Mutating a minibinder against a UPF0102 protein

The surface this binder covers is made of beta strands, parts of the helices beside them and the adjoining loops, and it mixes many arginines with aromatic and aliphatic side chains. It belongs to the UPF0102 protein D6744_08395 from Planctomycetota, possibly to a single domain of it. All structures and binding outcomes here are computational estimates, and none has been measured.

Target sequence: MADPRAELGLRGERAAERLLKRRGLRLIQRRFACSAGEIDLIMRDGECVVFVEVKTQSDDTHLAPYERVTREKQRRIGRAARFYVTNLRRPPAACRFDVVSVLLPAGQKPRVEHFPDAFIPPAWD

Starting minibinder, 94 residues: KKVKFKEGKGSFEVKSEKDEDGEPIISATIVVELEDGTIWKSSGEFAADPGVEMSPNFMPDIDKLSKKDQKTIKKTFKKAFKVIDKFIKEAKEQ

This is the structural model for those sequences.
């Protein structure tokens, strides 16, 4: 069965990806999931591997406008990113963690904001 | 096109598709049922030209699992990534 929040998340991730591509990033992988966690988008910016958390809202009246990636979520993202990097043939020259905020109001154009280098997960070297 | 695999407690499905923009993507889901009944799952959608090279999948926490579970995971992931790499190469050549 279709889950409306899952469908909203997918729409948000596609909008985020399109913005990042317009800014010159290229897609490596979508929706990487492993036992340690999940990463919404993995992009590259030249030789830098960019791990992207996409935060999607359909209505800003019900969500805290100041909500950020929690420390717990950062830890999960960092663990998943470390597992991902471990499975590359070579370590990337650089890594960073970005956030993309997506607001998808009903009947309106999406609002997409990109926050490069938004956080460094706990224990990420 | 797609490949499905199941052997014992490990399985995977890898598909070559096009996304909503017509770009080729390779979708993969890898599933291993551990001896204690929990499900280890890995999934994702790879770009056809990701600009990075994948190697045999190895998760840092695997060492805490039983030797049997480790063998199943390593075998299943290695086979899955051989198919994923093949599909990525074929998609890039088109």
């Amino acid at each position: 069965m279709a889950d409306p929040r899952a469908e909203l998340g997918l729409r948000g991730e596609r909008a985020a990806e399109r913005l990042l591509k317009r800014r010159g990033l290229r897609l490596i992988q979508r929706r990487f999931a492993c036992s340690a966690g999940e990463i919404d988008l993995i992009m590259r910016d030249g030789e830098c591997v960019v791990f992207v958390e996409v935060k999607t809202q359909s209505d800003d009246t019900h969500l805290a406008p100041y909500e950020r990636v929690t420390r717990e979520k950062q830890r999960r993202i960092g663990r998943a990113a470390r597992f991902y990097v471990t499975n590359l043939r070579r370590p990337p020259a650089a890594c960073r963690f970005d956030v993309v905020s997506v607001l998808l109001p009903a009947g309106q154009k999406p609002r997409v904001e990109h926050f490069p280098d938004a956080f460094i997960p706990p224990a990420w070297d | 096109k797609k490949v499905k695999f199941k052997e014992g407690k490990g399985s995977f499905e890898v598909k070559s598709e096009k996304d909503e923009d017509g770009e080729p993507i390779i979708s993969a889901t890898i599933v291993v049922e551990l001896e204690d009944g929990t499900i280890w799952k890995s999934s994702g959608e790879f770009a056809a030209d990701p600009g990075v090279e994948m190697s045999p999948n190895f998760m840092p926490d695997i060492d805490k699992l039983s030797k049997k579970d480790q063998k199943t995971i390593k075998k299943t992931f290695k086979k899955a990534f051989k198919v994923i790499d093949k599909f990525i190469k074929e998609a890039k050549e088109q």

Each variant is made from the best design so far, called the parent, and is compared with it. Mutations always refer to the binder.

1. Put simply, D19S is predicted to make the binder stick less tightly. Asp19, on the binder's second strand, lies against target Arg30 and forms a salt bridge with it, although it is also near the like-charged target Glu17. Serine keeps no steady contact. Binder Asp21 also loses its salt bridge to target Arg18, while binder Phe77 gains contact with target Phe83. The acid's attraction to arginine apparently outweighs the nearby repulsion, and the starting design remains the parent.

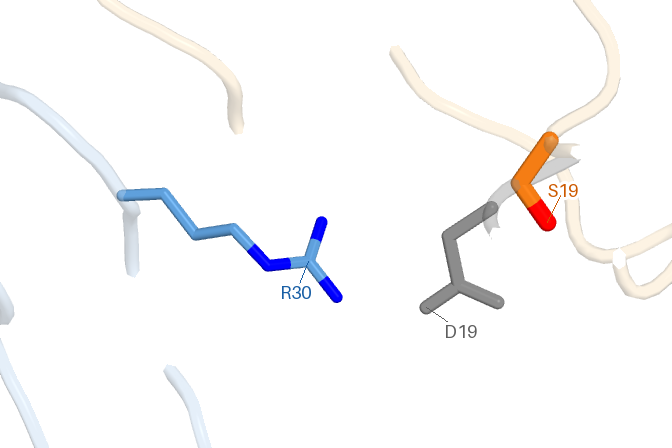
D19S beside target Arg30, with the old side chain in gray, the new one in orange and target residues in blue. Dashes in these pictures mark polar contacts in a single prediction; a bond that most other predictions lack is treated as absent in the text.

2. The binder with S42L/F58Y should bind more avidly than the parent. On the fourth strand, Ser42 hydrogen-bonds to the backbone of target Ala33, whereas leucine nestles against target Phe32 and Phe83. In a binder loop, Tyr58 keeps the backbone hydrogen bond that phenylalanine makes to target Asn87 and adds contact with Thr86. Covering two aromatic rings with a nonpolar side chain is a plausible source of the gain, but neither mutation is tested alone. Both are carried forward in the new parent.

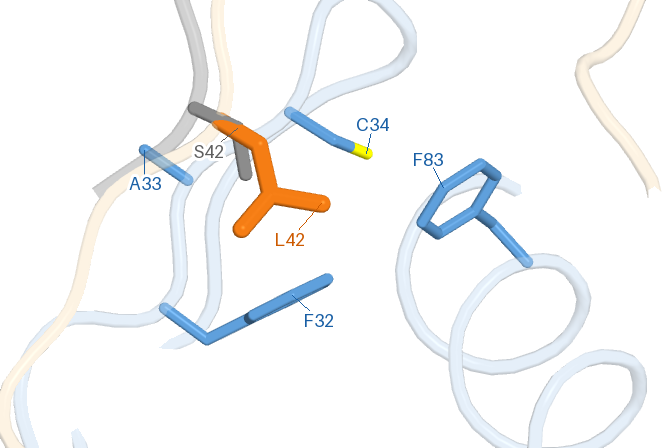
S42L with target Phe32, Ala33, Cys34 and Phe83.

3. The computed affinity with K41L roughly equals the parent's. Lys41, also on the fourth strand, pairs its backbone with that of target Ser35. Leucine preserves the pairing and adds another backbone hydrogen bond to the same serine. Since this position engages the target through its main chain, the side chain probably matters little. The parent is unchanged.

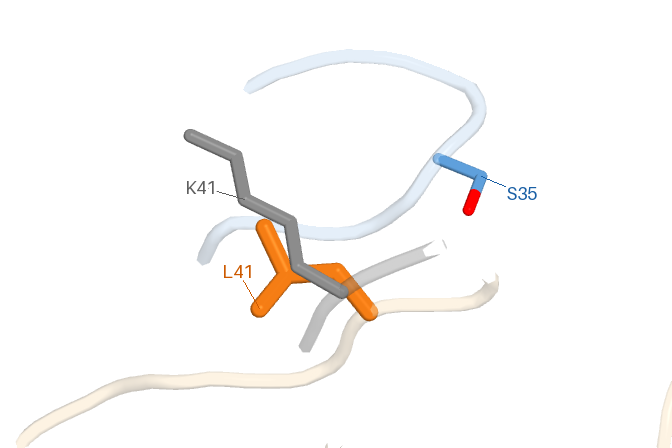
K41L next to target Ser35.

4. Modelled with I25W/E45D, the binder underperforms the parent by a wide margin. Ile25, on the third strand, only grazes target Leu27 and Arg30, while tryptophan presses against Arg30. On the fourth strand, the shorter Asp45 keeps Glu45's backbone pairing with that arginine but loses the salt bridge. New contacts appear with target Ser35, Phe83 and Thr86, yet binder Asp19, Ala47 and Pro50 lose contacts with target Arg30, Ile28 and Arg44, respectively. This suggests a shifted interface, for which neither mutation can be blamed separately. The pair is dropped.

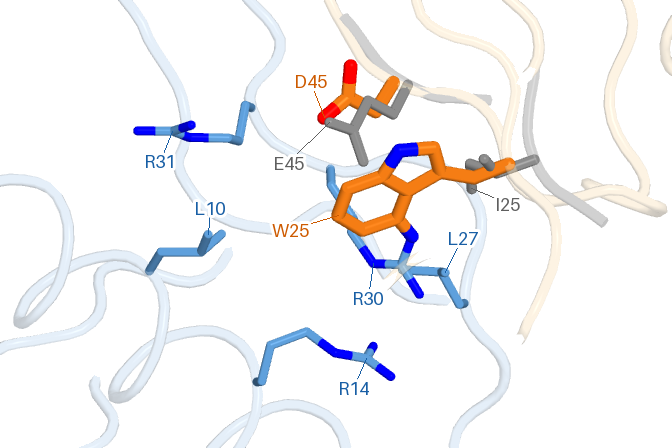
I25W/E45D among target Arg14, Leu27, Arg30 and Arg31.

5. Prediction places E53L below the parent. Glu53, in the loop after the fourth strand, holds target Arg89 by a backbone hydrogen bond, side-chain packing and a salt bridge. Leucine retains only the backbone bond. Binder Met54 gains a backbone hydrogen bond to Arg89, but this seems a poor substitute for a long acidic side chain lying along the arginine. Glu53 stays.

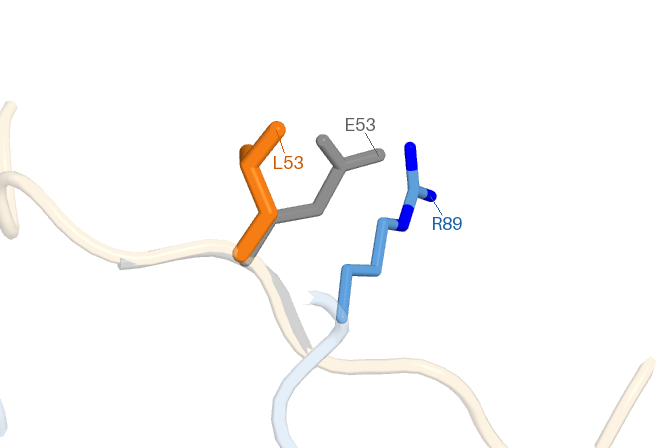
E53L beside target Arg89.

6. E45G/N57F is likely neutral for binding relative to the parent. Gly45 maintains the backbone pairing with target Arg30 but cannot form a salt bridge, and binder Ile25 now rests against that arginine. In the loop, Asn57 makes a backbone hydrogen bond to target Asn87, whereas Phe57 has no lasting contact. Either these lost bonds are worth little here or the two mutations offset each other. Neither is kept.

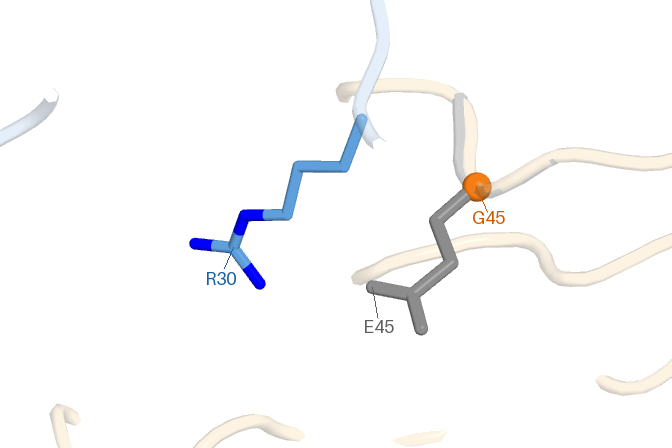
E45G next to target Arg30.

7. Put simply, F46I makes the modelled binder stick more tightly. Both phenylalanine and isoleucine at this fourth-strand position lie against target Gln29, and binder Asn57 loses its backbone hydrogen bond to target Asn87, so the contacts do not explain the gain. One possibility is that isoleucine, being beta-branched and smaller, suits the strand and the available space better. F46I joins S42L/F58Y in the parent.

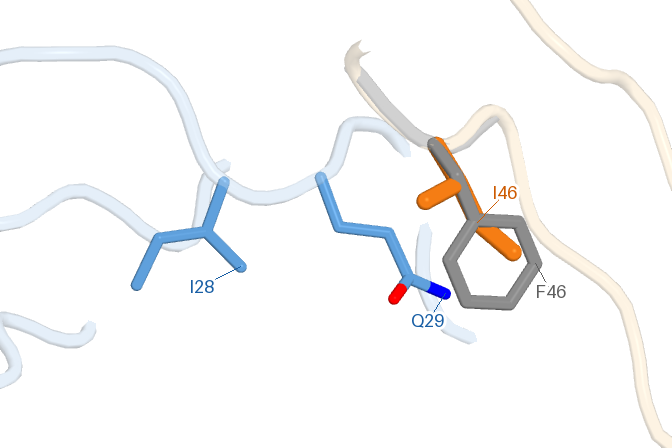
F46I with target Ile28 and Gln29.

8. With M54F, the binder is expected to bind about as avidly as the parent. Met54, in the loop, sits against target Tyr84 and Asn87, and phenylalanine against Tyr84 and Leu88. Elsewhere, binder Asp19 loses a salt bridge to target Arg14, and binder Pro50 its backbone hydrogen bond to target Arg44. Either large nonpolar side chain seems able to cover the tyrosine, and methionine is retained.

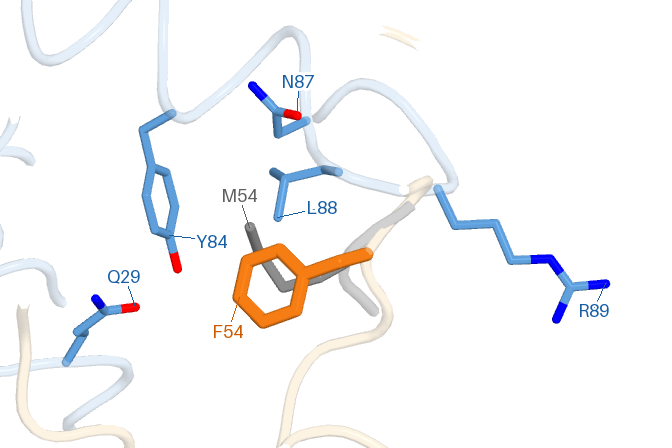
M54F among target Tyr84, Asn87 and Leu88.

9. The predicted affinity with S43W trails that of the parent. Ser43, on the fourth strand, pairs its backbone with target Ala33. Tryptophan keeps this bond and adds packing against target Arg31 and Ala33, but binder Leu42 loses touch with target Cys34, and binder Met54 with target Asn87. Accommodating so large a ring may disturb neighbouring contacts more than it helps. The mutation is set aside.

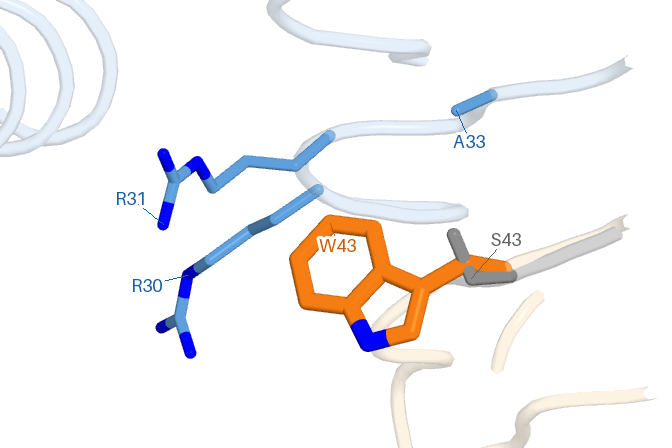
S43W with target Arg30, Arg31 and Ala33.

10. Carrying S55A/Y58H, the binder performs like the parent in the calculations. Both positions are in the loop. Ala55 preserves serine's backbone pairing with target Asn87 and adds contact with Arg89. His58 gives up tyrosine's packing on target Thr86 and Asn87 but makes a backbone hydrogen bond to Asn87. A small gain may balance a small loss, or both mutations may be harmless. The parent stands.

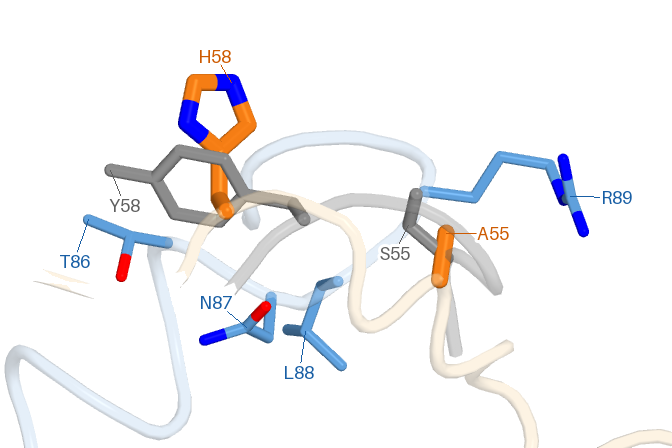
S55A/Y58H along target Thr86, Asn87, Leu88 and Arg89.

11. Modelling puts S43H/E45G far below the parent. Both fourth-strand positions keep their backbone bonds, to target Ala33 and Arg30 respectively, but the Glu45 salt bridge to Arg30 disappears. Binder Ile25 gains contact with that arginine, and binder Tyr58 loses contact with target Thr86. E45G is tolerated in variant 6, with another partner and an earlier parent, so the missing salt bridge is an incomplete explanation. Neither mutation is carried forward.

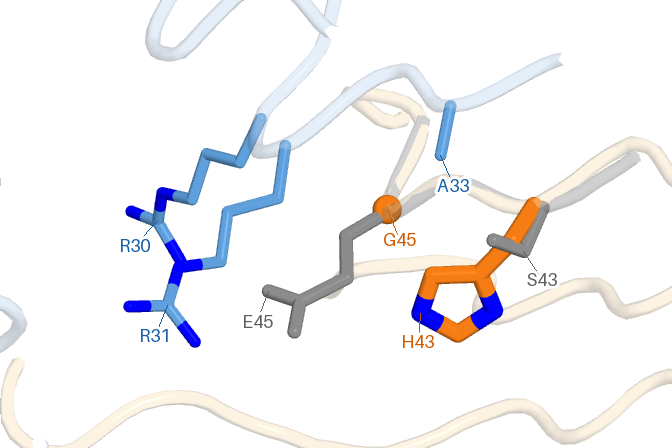
S43H/E45G with target Arg30, Arg31 and Ala33.

12. S43I/I46M is likely detrimental to binding, relative to the parent. Ile43 pairs its backbone with target Ala33 as serine does, and Met46 lies against target Gln29 as isoleucine does, so the contacts offer no explanation. Methionine lacks the beta branch that may help at position 46, but the loss could equally come from position 43. Ser43 and Ile46 remain.

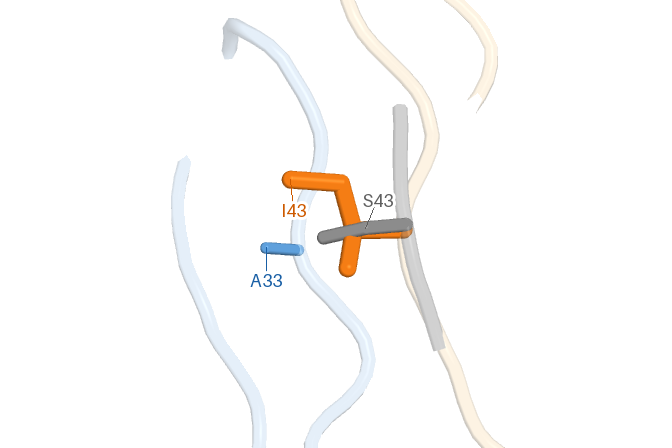
S43I next to target Ala33.

13. Put simply, A47K is computed to make the binder stick much less tightly. Ala47, on the fourth strand, tucks against target Leu27 and Ile28 and pairs its backbone with Ile28. With lysine, no reliable bound arrangement emerges, so its contacts cannot be described. A long, charged side chain presumably fits badly where a methyl group meets two nonpolar residues, especially on a positively charged surface. Alanine is kept.

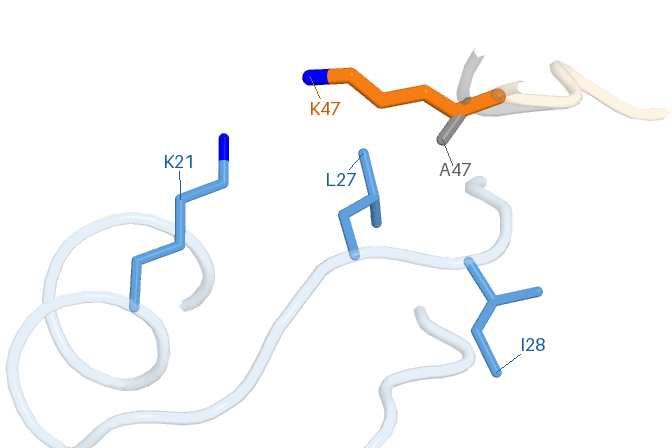
A47K near target Lys21, Leu27 and Ile28.

14. The binder with E20Y should bind with much the same avidity as the parent. Glu20, in the loop after the second strand, forms salt bridges with target Arg14 and Arg18. Tyrosine instead lies against target Arg14 and Arg30 and hydrogen-bonds to Glu17. Binder Asp19 and Asp21 also lose their salt bridges to Arg14, and binder Pro50 its contact with target Ile28. Aromatic packing on arginines may compensate for the lost charge pairs, but the parent is not replaced.

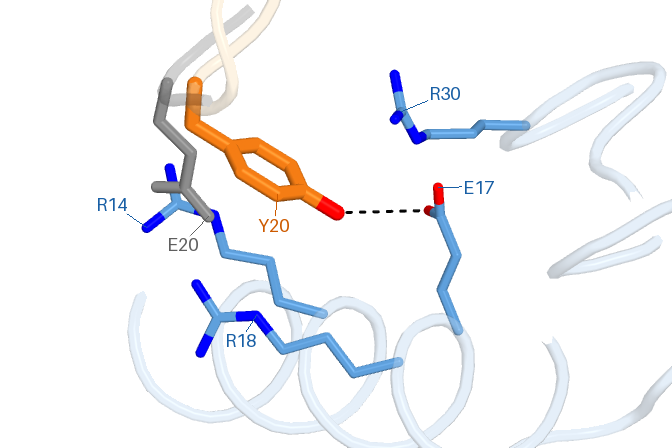
E20Y among target Arg14, Glu17, Arg18 and Arg30.

15. The affinity expected from F77K matches that of the parent. Phe77, on the binder's first helix, only brushes target Asn87. Lysine hydrogen-bonds to that asparagine, and binder Glu45 gains packing against target Arg30. A hydrogen bond at the rim of an interface competes with water, which may be why this one brings no advantage. Phe77 stays.

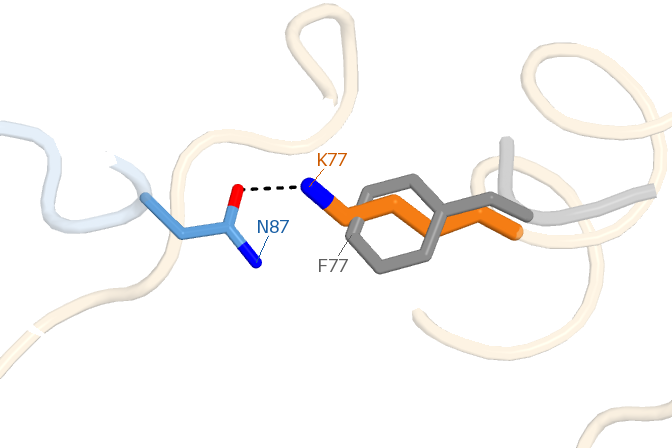
F77K beside target Asn87.

16. In the models, I25Q underperforms the parent. Glutamine replaces isoleucine's light contact with target Leu27 and Arg30 by a hydrogen bond to Arg30. However, binder Glu45 loses its salt bridge to that arginine and binder Asp19 its bridge to target Arg14, while binder Ser55 gains contact with target Arg89. As with tryptophan in variant 4, closer engagement of Arg30 from this position may unsettle its other partners. Ile25 is retained.

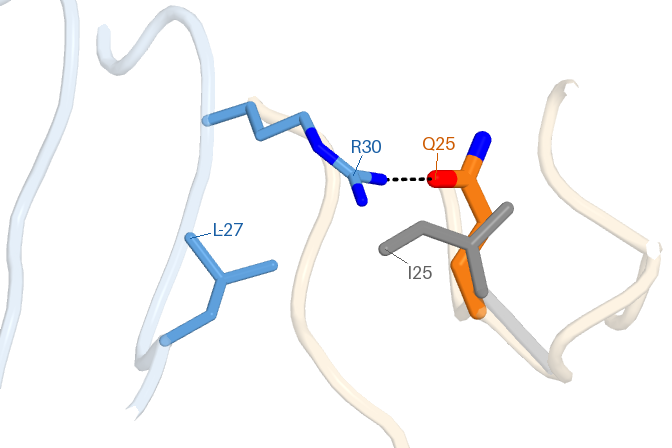
I25Q with target Leu27 and Arg30.

17. Prediction places S43H, on its own, level with the parent. The backbone bond to target Ala33 persists, and binder Glu45 trades its salt bridge with target Arg30 for packing against Arg30 and Arg31. Histidine alone therefore does not account for variant 11, where the large loss seems to require Gly45, perhaps in combination with it. The Glu45 salt bridge itself appears dispensable here. The parent keeps Ser43.

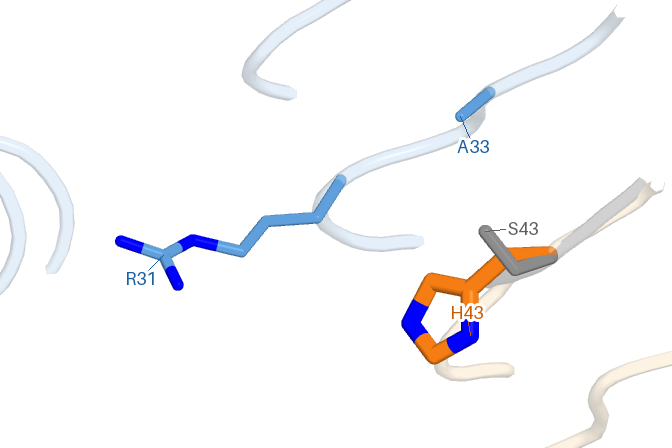
S43H with target Arg31 and Ala33.

18. F77Q is likely to leave binding much as it is in the parent. Glutamine makes no steady contact in place of phenylalanine's slight touch on target Asn87, and binder Glu45 again gains packing against target Arg30. With aromatic, basic and neutral polar side chains all faring alike, this helix position seems to contribute little to the interface. The mutation is not adopted.

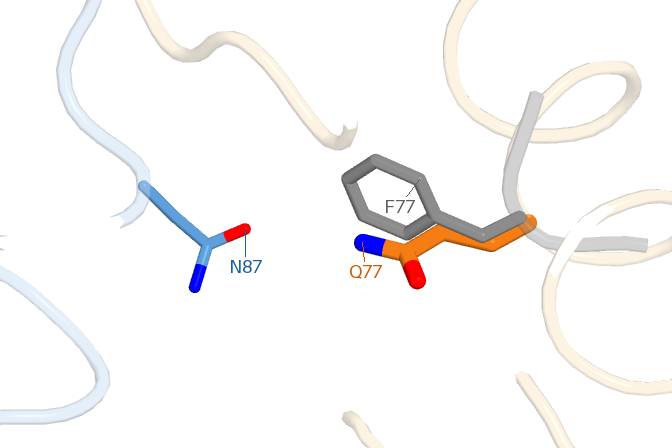
F77Q near target Asn87.

The best design overall is variant 7, which carries S42L/F46I/F58Y. It is predicted to bind far better than the starting design, and its interface is modelled with confidence.

Final sequence: KKVKFKEGKGSFEVKSEKDEDGEPIISATIVVELEDGTIWKLSGEIAADPGVEMSPNYMPDIDKLSKKDQKTIKKTFKKAFKVIDKFIKEAKEQ

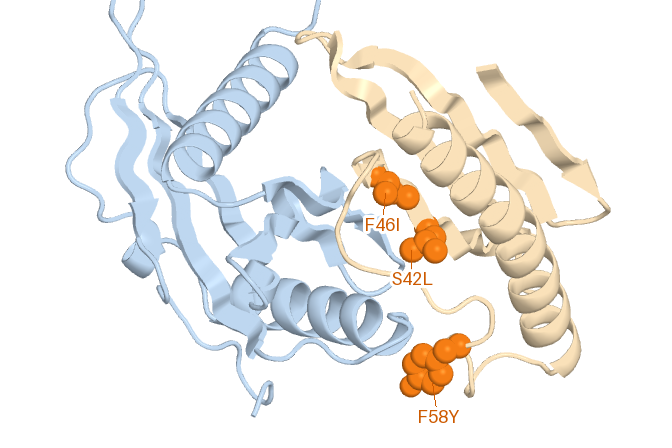
The whole final complex, with the target in pale blue, the binder in pale orange and the side chains that differ from the start as orange spheres.

For this target, the predictions favor a binder strand that pairs its backbone with target Ile28, Arg30 and Ala33 through positions 47, 45 and 43. Along that strand they favor leucine at 42 against target Phe32, Cys34 and Phe83, isoleucine at 46 against Gln29, and a small alanine at 47 against Leu27 and Ile28. The following loop covers target Tyr84 with methionine or phenylalanine at 54, and Thr86 and Asn87 with tyrosine at 58, although the benefits of Leu42 and Tyr58 are seen only together.

The target's arginines are best met by acids at binder positions 19, facing Arg30, and 53, facing Arg89. Glutamate is also the safer choice at 45, though its salt bridge is not always needed. Positions 20, 41 and 77 tolerate the substitutions tried. The predictions argue against lysine at 47, tryptophan at 43, glutamine at 25 and removing the acid at 19 or 53, as well as the pairs I25W/E45D, S43H/E45G and S43I/I46M. An added contact is worth judging by what it costs the contacts around it.